The target is a Mut7-C RNAse domain-containing protein from Flavobacteriaceae.

Target sequence: MASATLNRRLRKFSESLFSKYKRSNKLPSTIIGVEHHEIQAVDHSGKYPKDLCTKLETELLKIAPLGEKGIDNYVGCCCEVRASNQLILLRLSIPISDLKFTRAIRPRTGQTIKRCQNCKQVFG

Starting nanobody, numbered sequentially along the chain: QVQLQESGGGLVQAGGSLRLSCAVSGIAVSLIVAYWYRQAPGKQRELVAIILPDGSTYYADSAKGRFTISRDNTKNTVYLQMDNLKPEDTAVYYCNAYHRHVTYWGQGTQVTVSS

Computed backbone of the complex, before any changes:
Amino acid sequence: MASATLNRRLRKFSESLFSKYKRSNKLPSTIIGVEHHEIQAVDHSGKYPKDLCTKLETELLKIAPLGEKGIDNYVGCCCEVRASNQLILLRLSIPISDLKFTRAIRPRTGQTIKRCQNCKQVFG
Amino acid sequence: QVQLQESGGGLVQAGGSLRLSCAVSGIAVSLIVAYWYRQAPGKQRELVAIILPDGSTYYADSAKGRFTISRDNTKNTVYLQMDNLKPEDTAVYYCNAYHRHVTYWGQGTQVTVSS
């Protein structure tokens, strides 16, 4: 489903993370890419975005306050949220249901990571 | 300065009703996401109900059909109406508010349901 250009961008993103964290065990646990038509974004798991768009914030707040423990993870901290926020901020009209994702992967190994329950509720 | 104060807890017979109140100062209740949580002794805190600024409500399975979250913008208060109470509803109930990336907690009110 995800385009070849998005997957290549995700690999390049993984390489940039290794460069940034090469002497640290602080490498983010998961990365993902997302696209809608011609626009694309990549991101890693981490702190919830300070600039979180209303569309995503509304869905996340149905689970728990941002940064609090939700079903199985901290709300807003998944790579899906962070990557999707970048994309929706570029084009606010994009429905959440129209987002196309790569597999979520561990940058170190390339292992596919299962979507957490918070993100299953928001993205399907 | 935002403050939340719960009230309305107490002892009630099984099958009875209680209404909890969460008086909010420092911010209008129409602007917050309000949550009710509860925690029984020796158990993890659990979500009970949510009301969003637009008035939409959501409930945990254990509360559906028996509990109703609401608010009164004039009194700046969030409510939890609890009907058909059961002994397993015994817990400390906490009000929680979320506004612009900040969360606020009340101190809790004890609800005890006797058989």

The structures and outcomes described here are all computed predictions, and none has been tested experimentally.

The first candidate combines Y35V, I50L, Y98W and H101I. In the starting binder, Tyr35 hydrogen-bonds to the backbone of target Leu61, Ile50 rests on target Lys62, Tyr98 hydrogen-bonds to target Glu57, and His101 lies against target Tyr48. For this set, the model expects binding to fall. No reliable pose emerges and the blame cannot be divided, so the starting design stays.

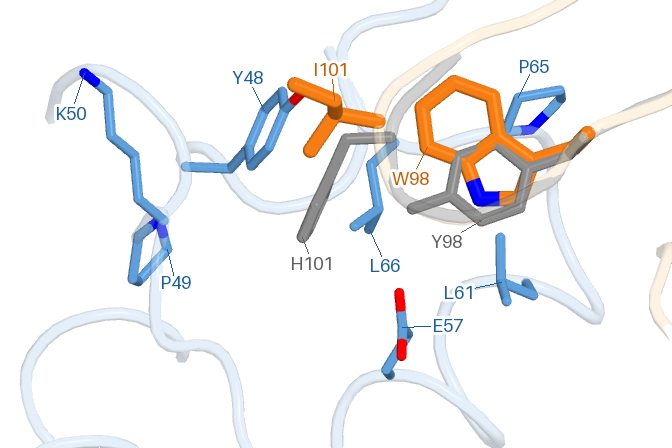
Y98W and H101I laid onto the earlier pose near target Tyr48, Glu57 and Leu61, with old side chains gray, new ones orange and target residues blue. Here and below, any dashes link polar atoms that lie close in one sampled model; some don't hold up in repeat predictions, and the text doesn't count them.

Y98N changes only binder Tyr98, which, besides bonding to target Glu57, lies against Leu61, Pro65 and Leu66. The takeaway is that predicted binding deteriorates, and the binder's placement becomes uncertain. Asparagine can form hydrogen bonds, but it is probably too short and polar to cover that hydrophobic patch.

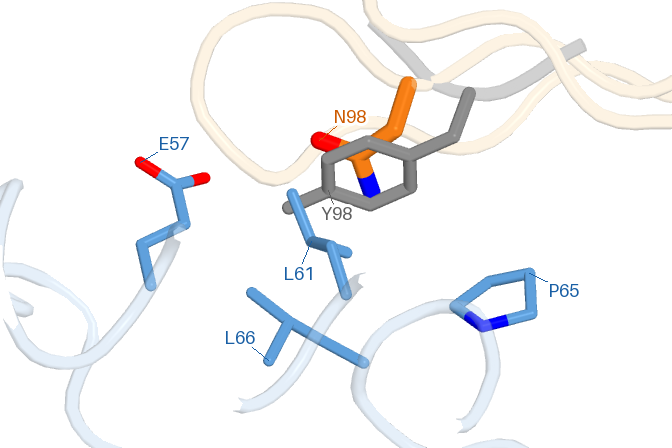
Y98N beside target Glu57, Leu61, Pro65 and Leu66.

Y98F keeps the same ring and removes just the hydroxyl, the likely partner of target Glu57. The computed verdict is a loss, again without a dependable pose. A ring alone seems insufficient here, and Tyr98 is retained.

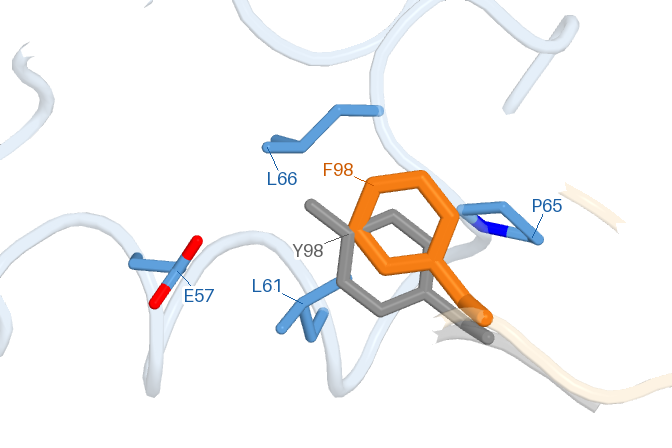
Y98F with target Glu57, Leu61, Pro65 and Leu66.

T103S takes a methyl group from binder Thr103, a CDR3 residue resting on target Pro65. The prediction is that it likely disfavors complex formation. The model cannot place this candidate with confidence. In this setting, the small nonpolar contact with the proline may matter, and threonine stays.

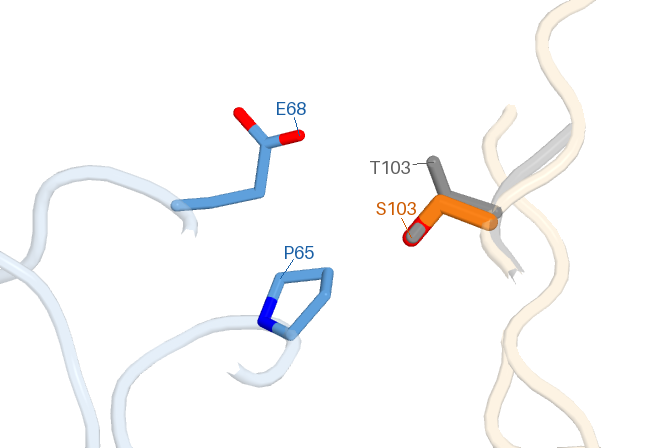
T103S near target Pro65 and Glu68.

H101M puts a flexible, nonpolar chain in place of the CDR3 histidine that touches target Tyr48. The modelled interface is plausibly more stable. Met101 reaches target Lys50, Leu52 and Leu66, and probably fits the leucines and the lysine's hydrocarbon stem better than a rigid, polar imidazole could. This becomes the best design so far.

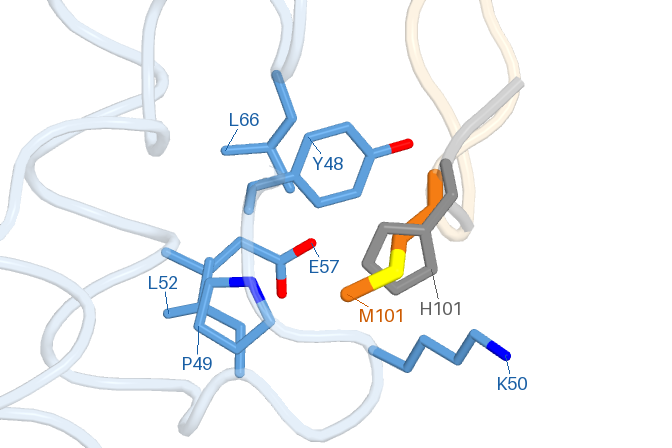
H101M among target Tyr48, Lys50, Leu52 and Leu66.

L52M alters the binder's own Leu52, in CDR2, whose only partner is target Lys62. Here the model expects binding to rise. Met52 keeps that contact and adds Thr58 and Leu61 of the target helix, suggesting that a longer, unbranched chain can lie across neighboring turns. The replacement is carried forward with Met101.

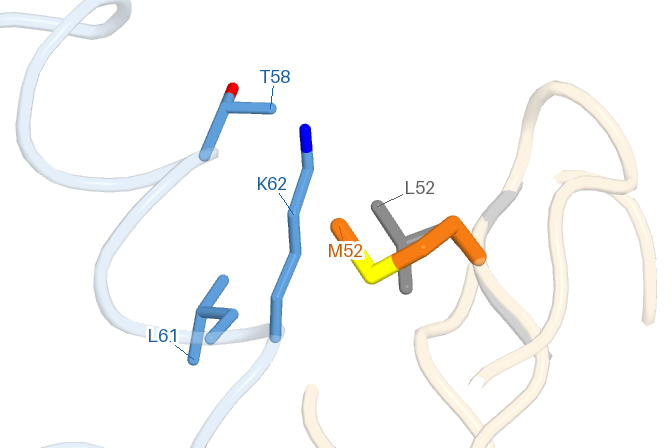
L52M beside target Thr58, Leu61 and Lys62.

Y35F, I50N, Y58L and T103V come together. Binder Tyr35 bonds to the target's Leu61 backbone and covers Ala64 and Pro65. Binder Ile50 now touches target Lys62 and Ile63, while binder Tyr58 and Thr103 meet target Lys62 and Pro65, respectively. The upshot is that predicted binding deteriorates sharply, with no trustworthy pose, and the set is dropped. Losing the Tyr35 hydroxyl or the cover over Lys62 could be responsible, but neither is isolated.

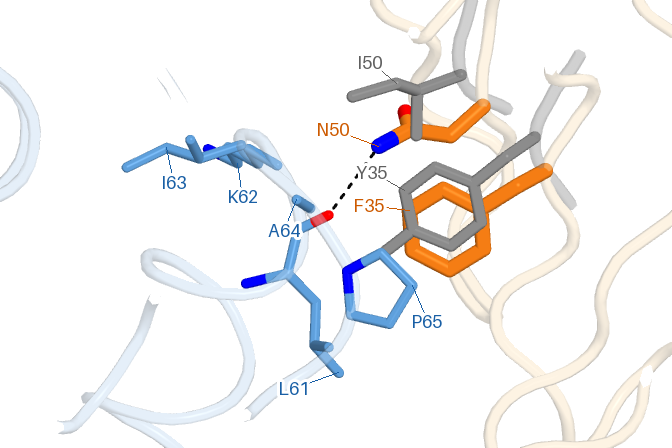
Y35F and I50N with target residues Leu61 through Pro65.

P53R replaces a CDR2 proline that has no steady contact with the target. The model's verdict is neutral. Arg53 only grazes target Glu57 and Leu61, while binder Val33 loses its contact with Leu61. The new charge forms no salt bridge and apparently adds little, so the best design so far is unchanged.

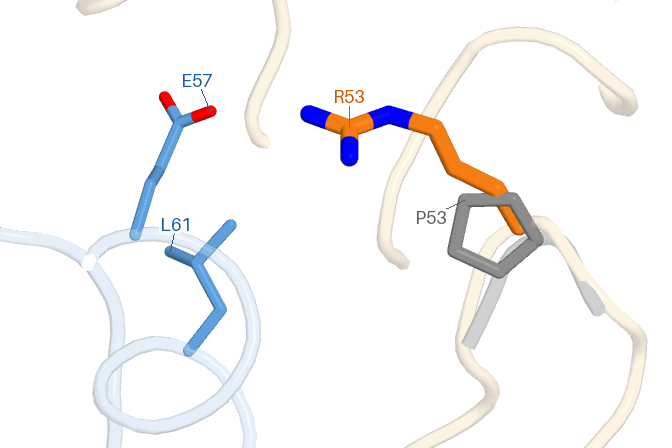
P53R near target Glu57 and Leu61.

The next candidate joins L31E and N96L with P53R and T103S. Binder Leu31 and Pro53 have no steady target partners, Asn96 brushes target Pro65, and Thr103 rests on it. In the model, this combination likely favors complex formation, and all four replacements are kept. Leu96 now sits against Pro65, which Ser103 only skims. Glu31 makes no steady contact and Arg53 remains marginal. Elsewhere, binder Met101 gains target Tyr48 and binder Val33 loses target Leu61. Leucine may take over the threonine's job on the proline, which would explain why serine is now tolerated, but no single replacement can be credited.

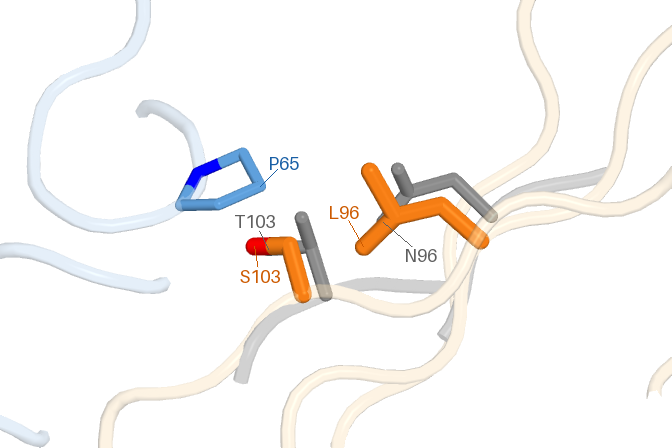
N96L and T103S beside target Pro65.

M101G removes the binder side chain that now spans target Tyr48, Lys50 and Leu66. The predicted interface is plausibly less stable. Gly101 scarcely reaches Tyr48, and binder Tyr98 loses its packing against target Glu57. Glycine probably leaves the patch uncovered and may also loosen CDR3, so methionine stays.

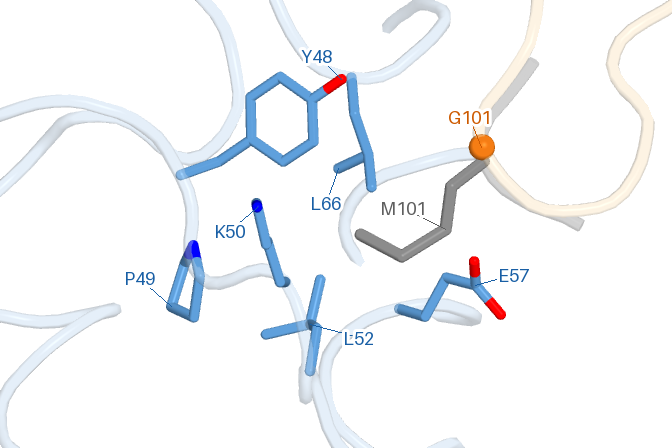
M101G with target Tyr48, Lys50, Glu57 and Leu66.

M101R offers that same patch a long, positively charged side chain. The model expects binding to fall. Yet Arg101 hydrogen-bonds to the backbone of target Lys50 and Leu52, forms a salt bridge with Glu57 and lies against Leu66. These bonds may not repay the cost of stripping water from the charged groups and giving up the Tyr48 contact. Met101 is retained.

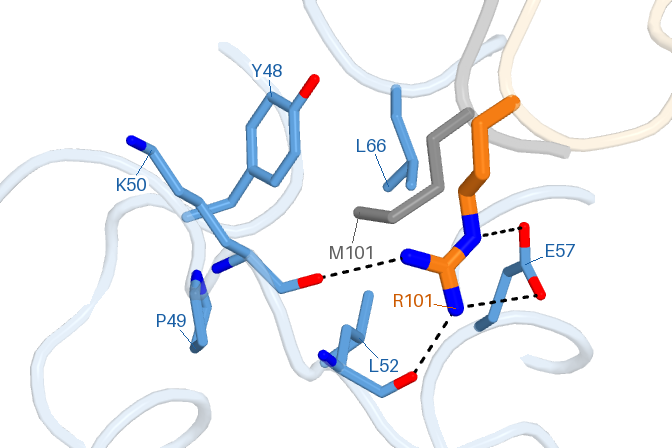
M101R among target Tyr48, Lys50, Leu52, Glu57 and Leu66.

R53W puts a large aromatic ring where binder Arg53 skims target Glu57 and Leu61. The takeaway is that predicted binding holds steady. Trp53 does settle against target Glu57, Thr58 and Leu61, and the contacts do not explain why this brings no gain. The replacement is not adopted.

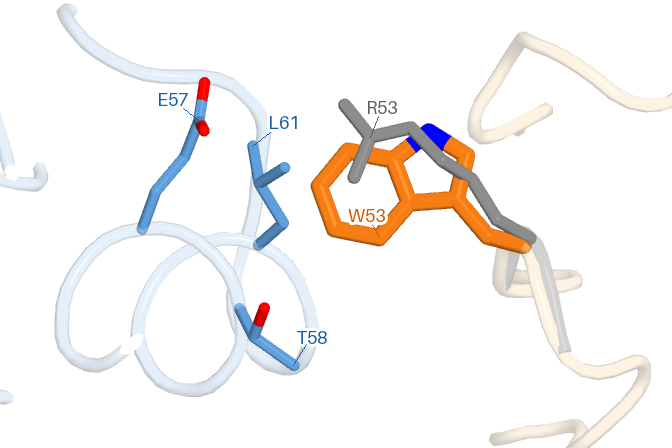
R53W beside target Glu57, Thr58 and Leu61.

M52L, L96N and S103T restore three starting residues, accompanied by M101R. Going in, binder Met52 spans target Thr58, Leu61 and Lys62, and binder Met101 covers target Tyr48, Lys50 and Leu66. Target Pro65 meets binder Leu96 and, faintly, Ser103. The computed verdict is a large loss, and the candidate is set aside. Binder Leu52 reaches only Lys62, Asn96 hardly meets Pro65 although Thr103 regains it, and Arg101 repeats its polar bonds. The drop exceeds that of M101R alone, suggesting that the reversions together add a cost.

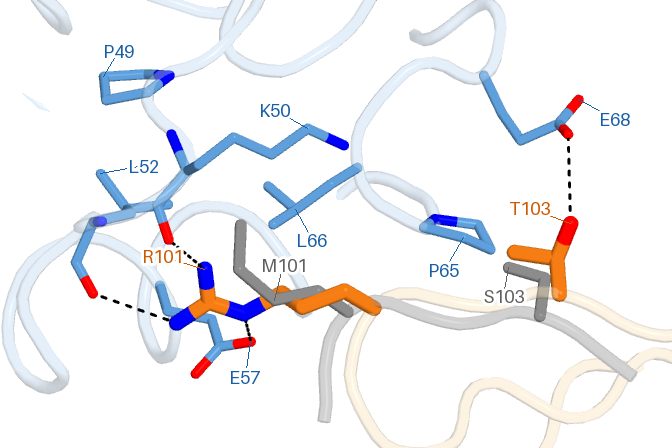
M101R and S103T with target Lys50, Leu52, Glu57 and Pro65.

Y98K exchanges the binder tyrosine that bonds to target Glu57 and covers Leu61, Pro65 and Leu66 for a flexible cation. By prediction, it likely disfavors complex formation to a large degree, and no convincing pose is found. Lysine could in principle pair with the glutamate, but this position seems to need both ring and hydroxyl. Tyr98 stays.

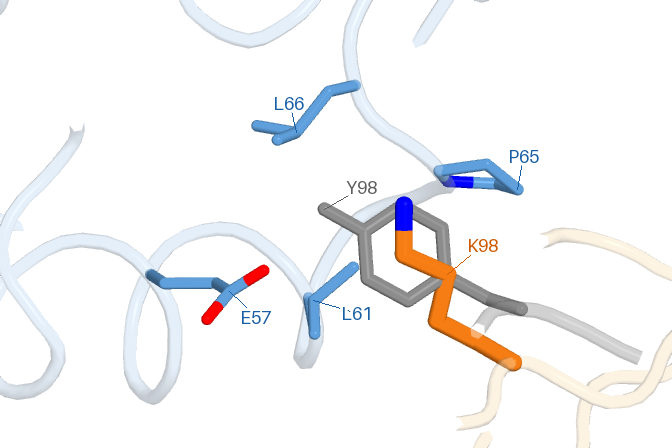
Y98K near target Glu57, Leu61, Pro65 and Leu66.

Another candidate carries Y35N, M52R, Y58Q and S103P. Binder Tyr35 holds the target's Leu61 backbone, Met52 and Tyr58 share target Lys62, and Ser103 brushes target Pro65. The modelled interface is plausibly far less stable, and the set is discarded. Without a reliable pose the cause is unclear: arginine might repel Lys62, two aromatic rings are gone, and proline could distort the binder's backbone.

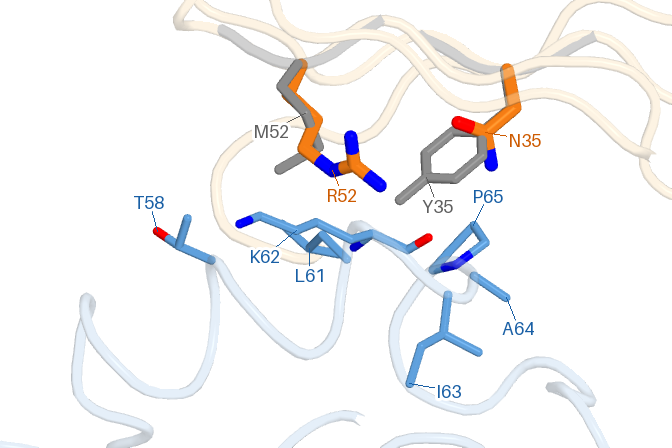
M52R and Y35N laid onto the earlier pose beside target Thr58, Leu61, Lys62 and Pro65.

Y35E changes only the CDR1 tyrosine that bonds to the target's Leu61 backbone and lies over Ala64 and Pro65. The model expects binding to fall steeply and cannot settle on a pose. A charged carboxylate cannot donate a hydrogen bond to a backbone carbonyl and probably suits this nonpolar surface poorly. Tyr35 is kept.

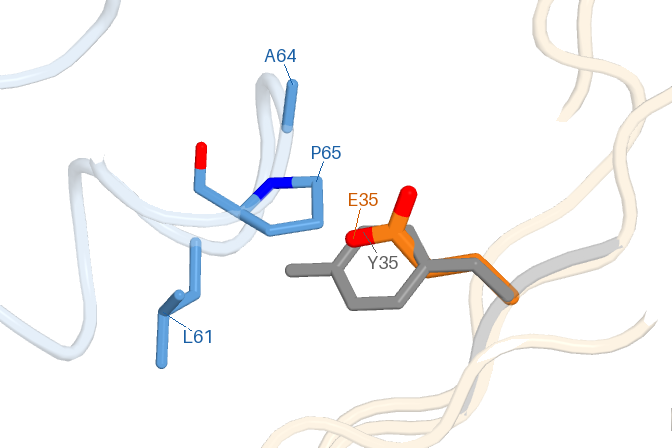
Y35E laid onto the earlier pose with target Leu61, Ala64 and Pro65.

I50V, L96D, M101N and S103Q are tried together. Binder Ile50 touches target Lys62, Leu96 and more faintly Ser103 meet target Pro65, and Met101 covers target Tyr48, Lys50 and Leu66. The upshot is that predicted binding deteriorates greatly, leaving the pose uncertain, and none is kept. Making two hydrophobic contacts polar is a reasonable explanation, though the effects cannot be separated.

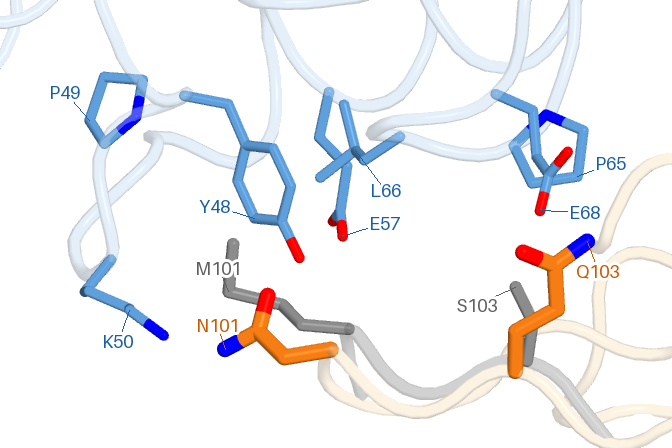
M101N and S103Q laid onto the earlier pose near target Tyr48, Lys50, Pro65 and Leu66.

S103N places an amide where binder Ser103 lightly touches target Pro65. The predicted verdict is neutral. Asn103 gains a hydrogen bond to the backbone of target Leu66, while binder Tyr98 loses its contact with Pro65. The two effects may cancel, and serine stays.

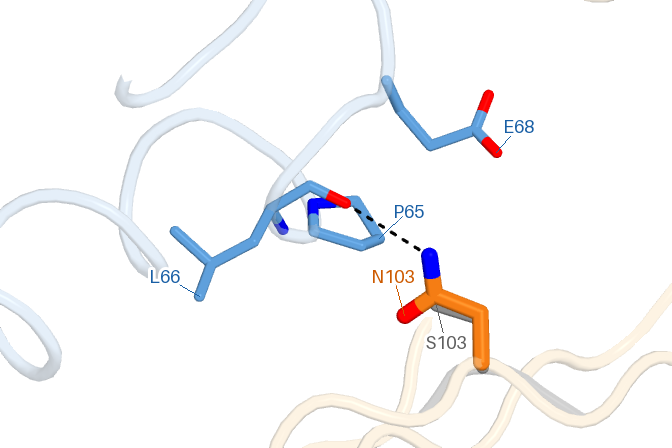
S103N beside target Pro65, Leu66 and Glu68.

The best design overall carries L31E, L52M, P53R, N96L, H101M and T103S. It is predicted to bind far better than the starting nanobody, with a confidently modelled interface.

Final sequence: QVQLQESGGGLVQAGGSLRLSCAVSGIAVSEIVAYWYRQAPGKQRELVAIIMRDGSTYYADSAKGRFTISRDNTKNTVYLQMDNLKPEDTAVYYCLAYHRMVSYWGQGTQVTVSS

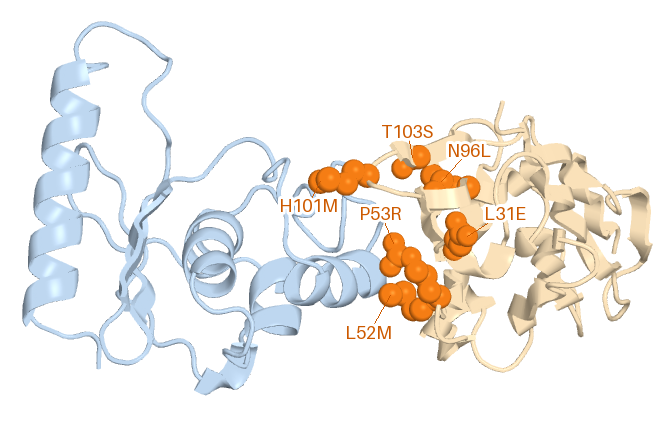
The whole final complex, with the target pale blue, the binder pale orange and side chains that differ from the start shown as orange spheres.

Against this target, the predictions favor two binder tyrosines that combine packing with a hydrogen bond: Tyr35 to the backbone of target Leu61, and Tyr98 to target Glu57. Around them, they favor nonpolar cover. Methionine suits binder position 52, along target Thr58, Leu61 and Lys62, and position 101, against target Tyr48, Lys50 and Leu66. Target Pro65 appears to want a nonpolar neighbor, supplied by binder Leu96 in the final design. Binder Ile50 and Tyr58 cover target Lys62, although, like position 96, neither is varied alone.

Binder position 53 tolerates quite different side chains, and position 103 accepts serine or asparagine in the final setting. The predictions argue against replacing Tyr35 or Tyr98, even with phenylalanine at 98, and against emptying position 101 or trading its nonpolar fit for arginine's extra polar bonds.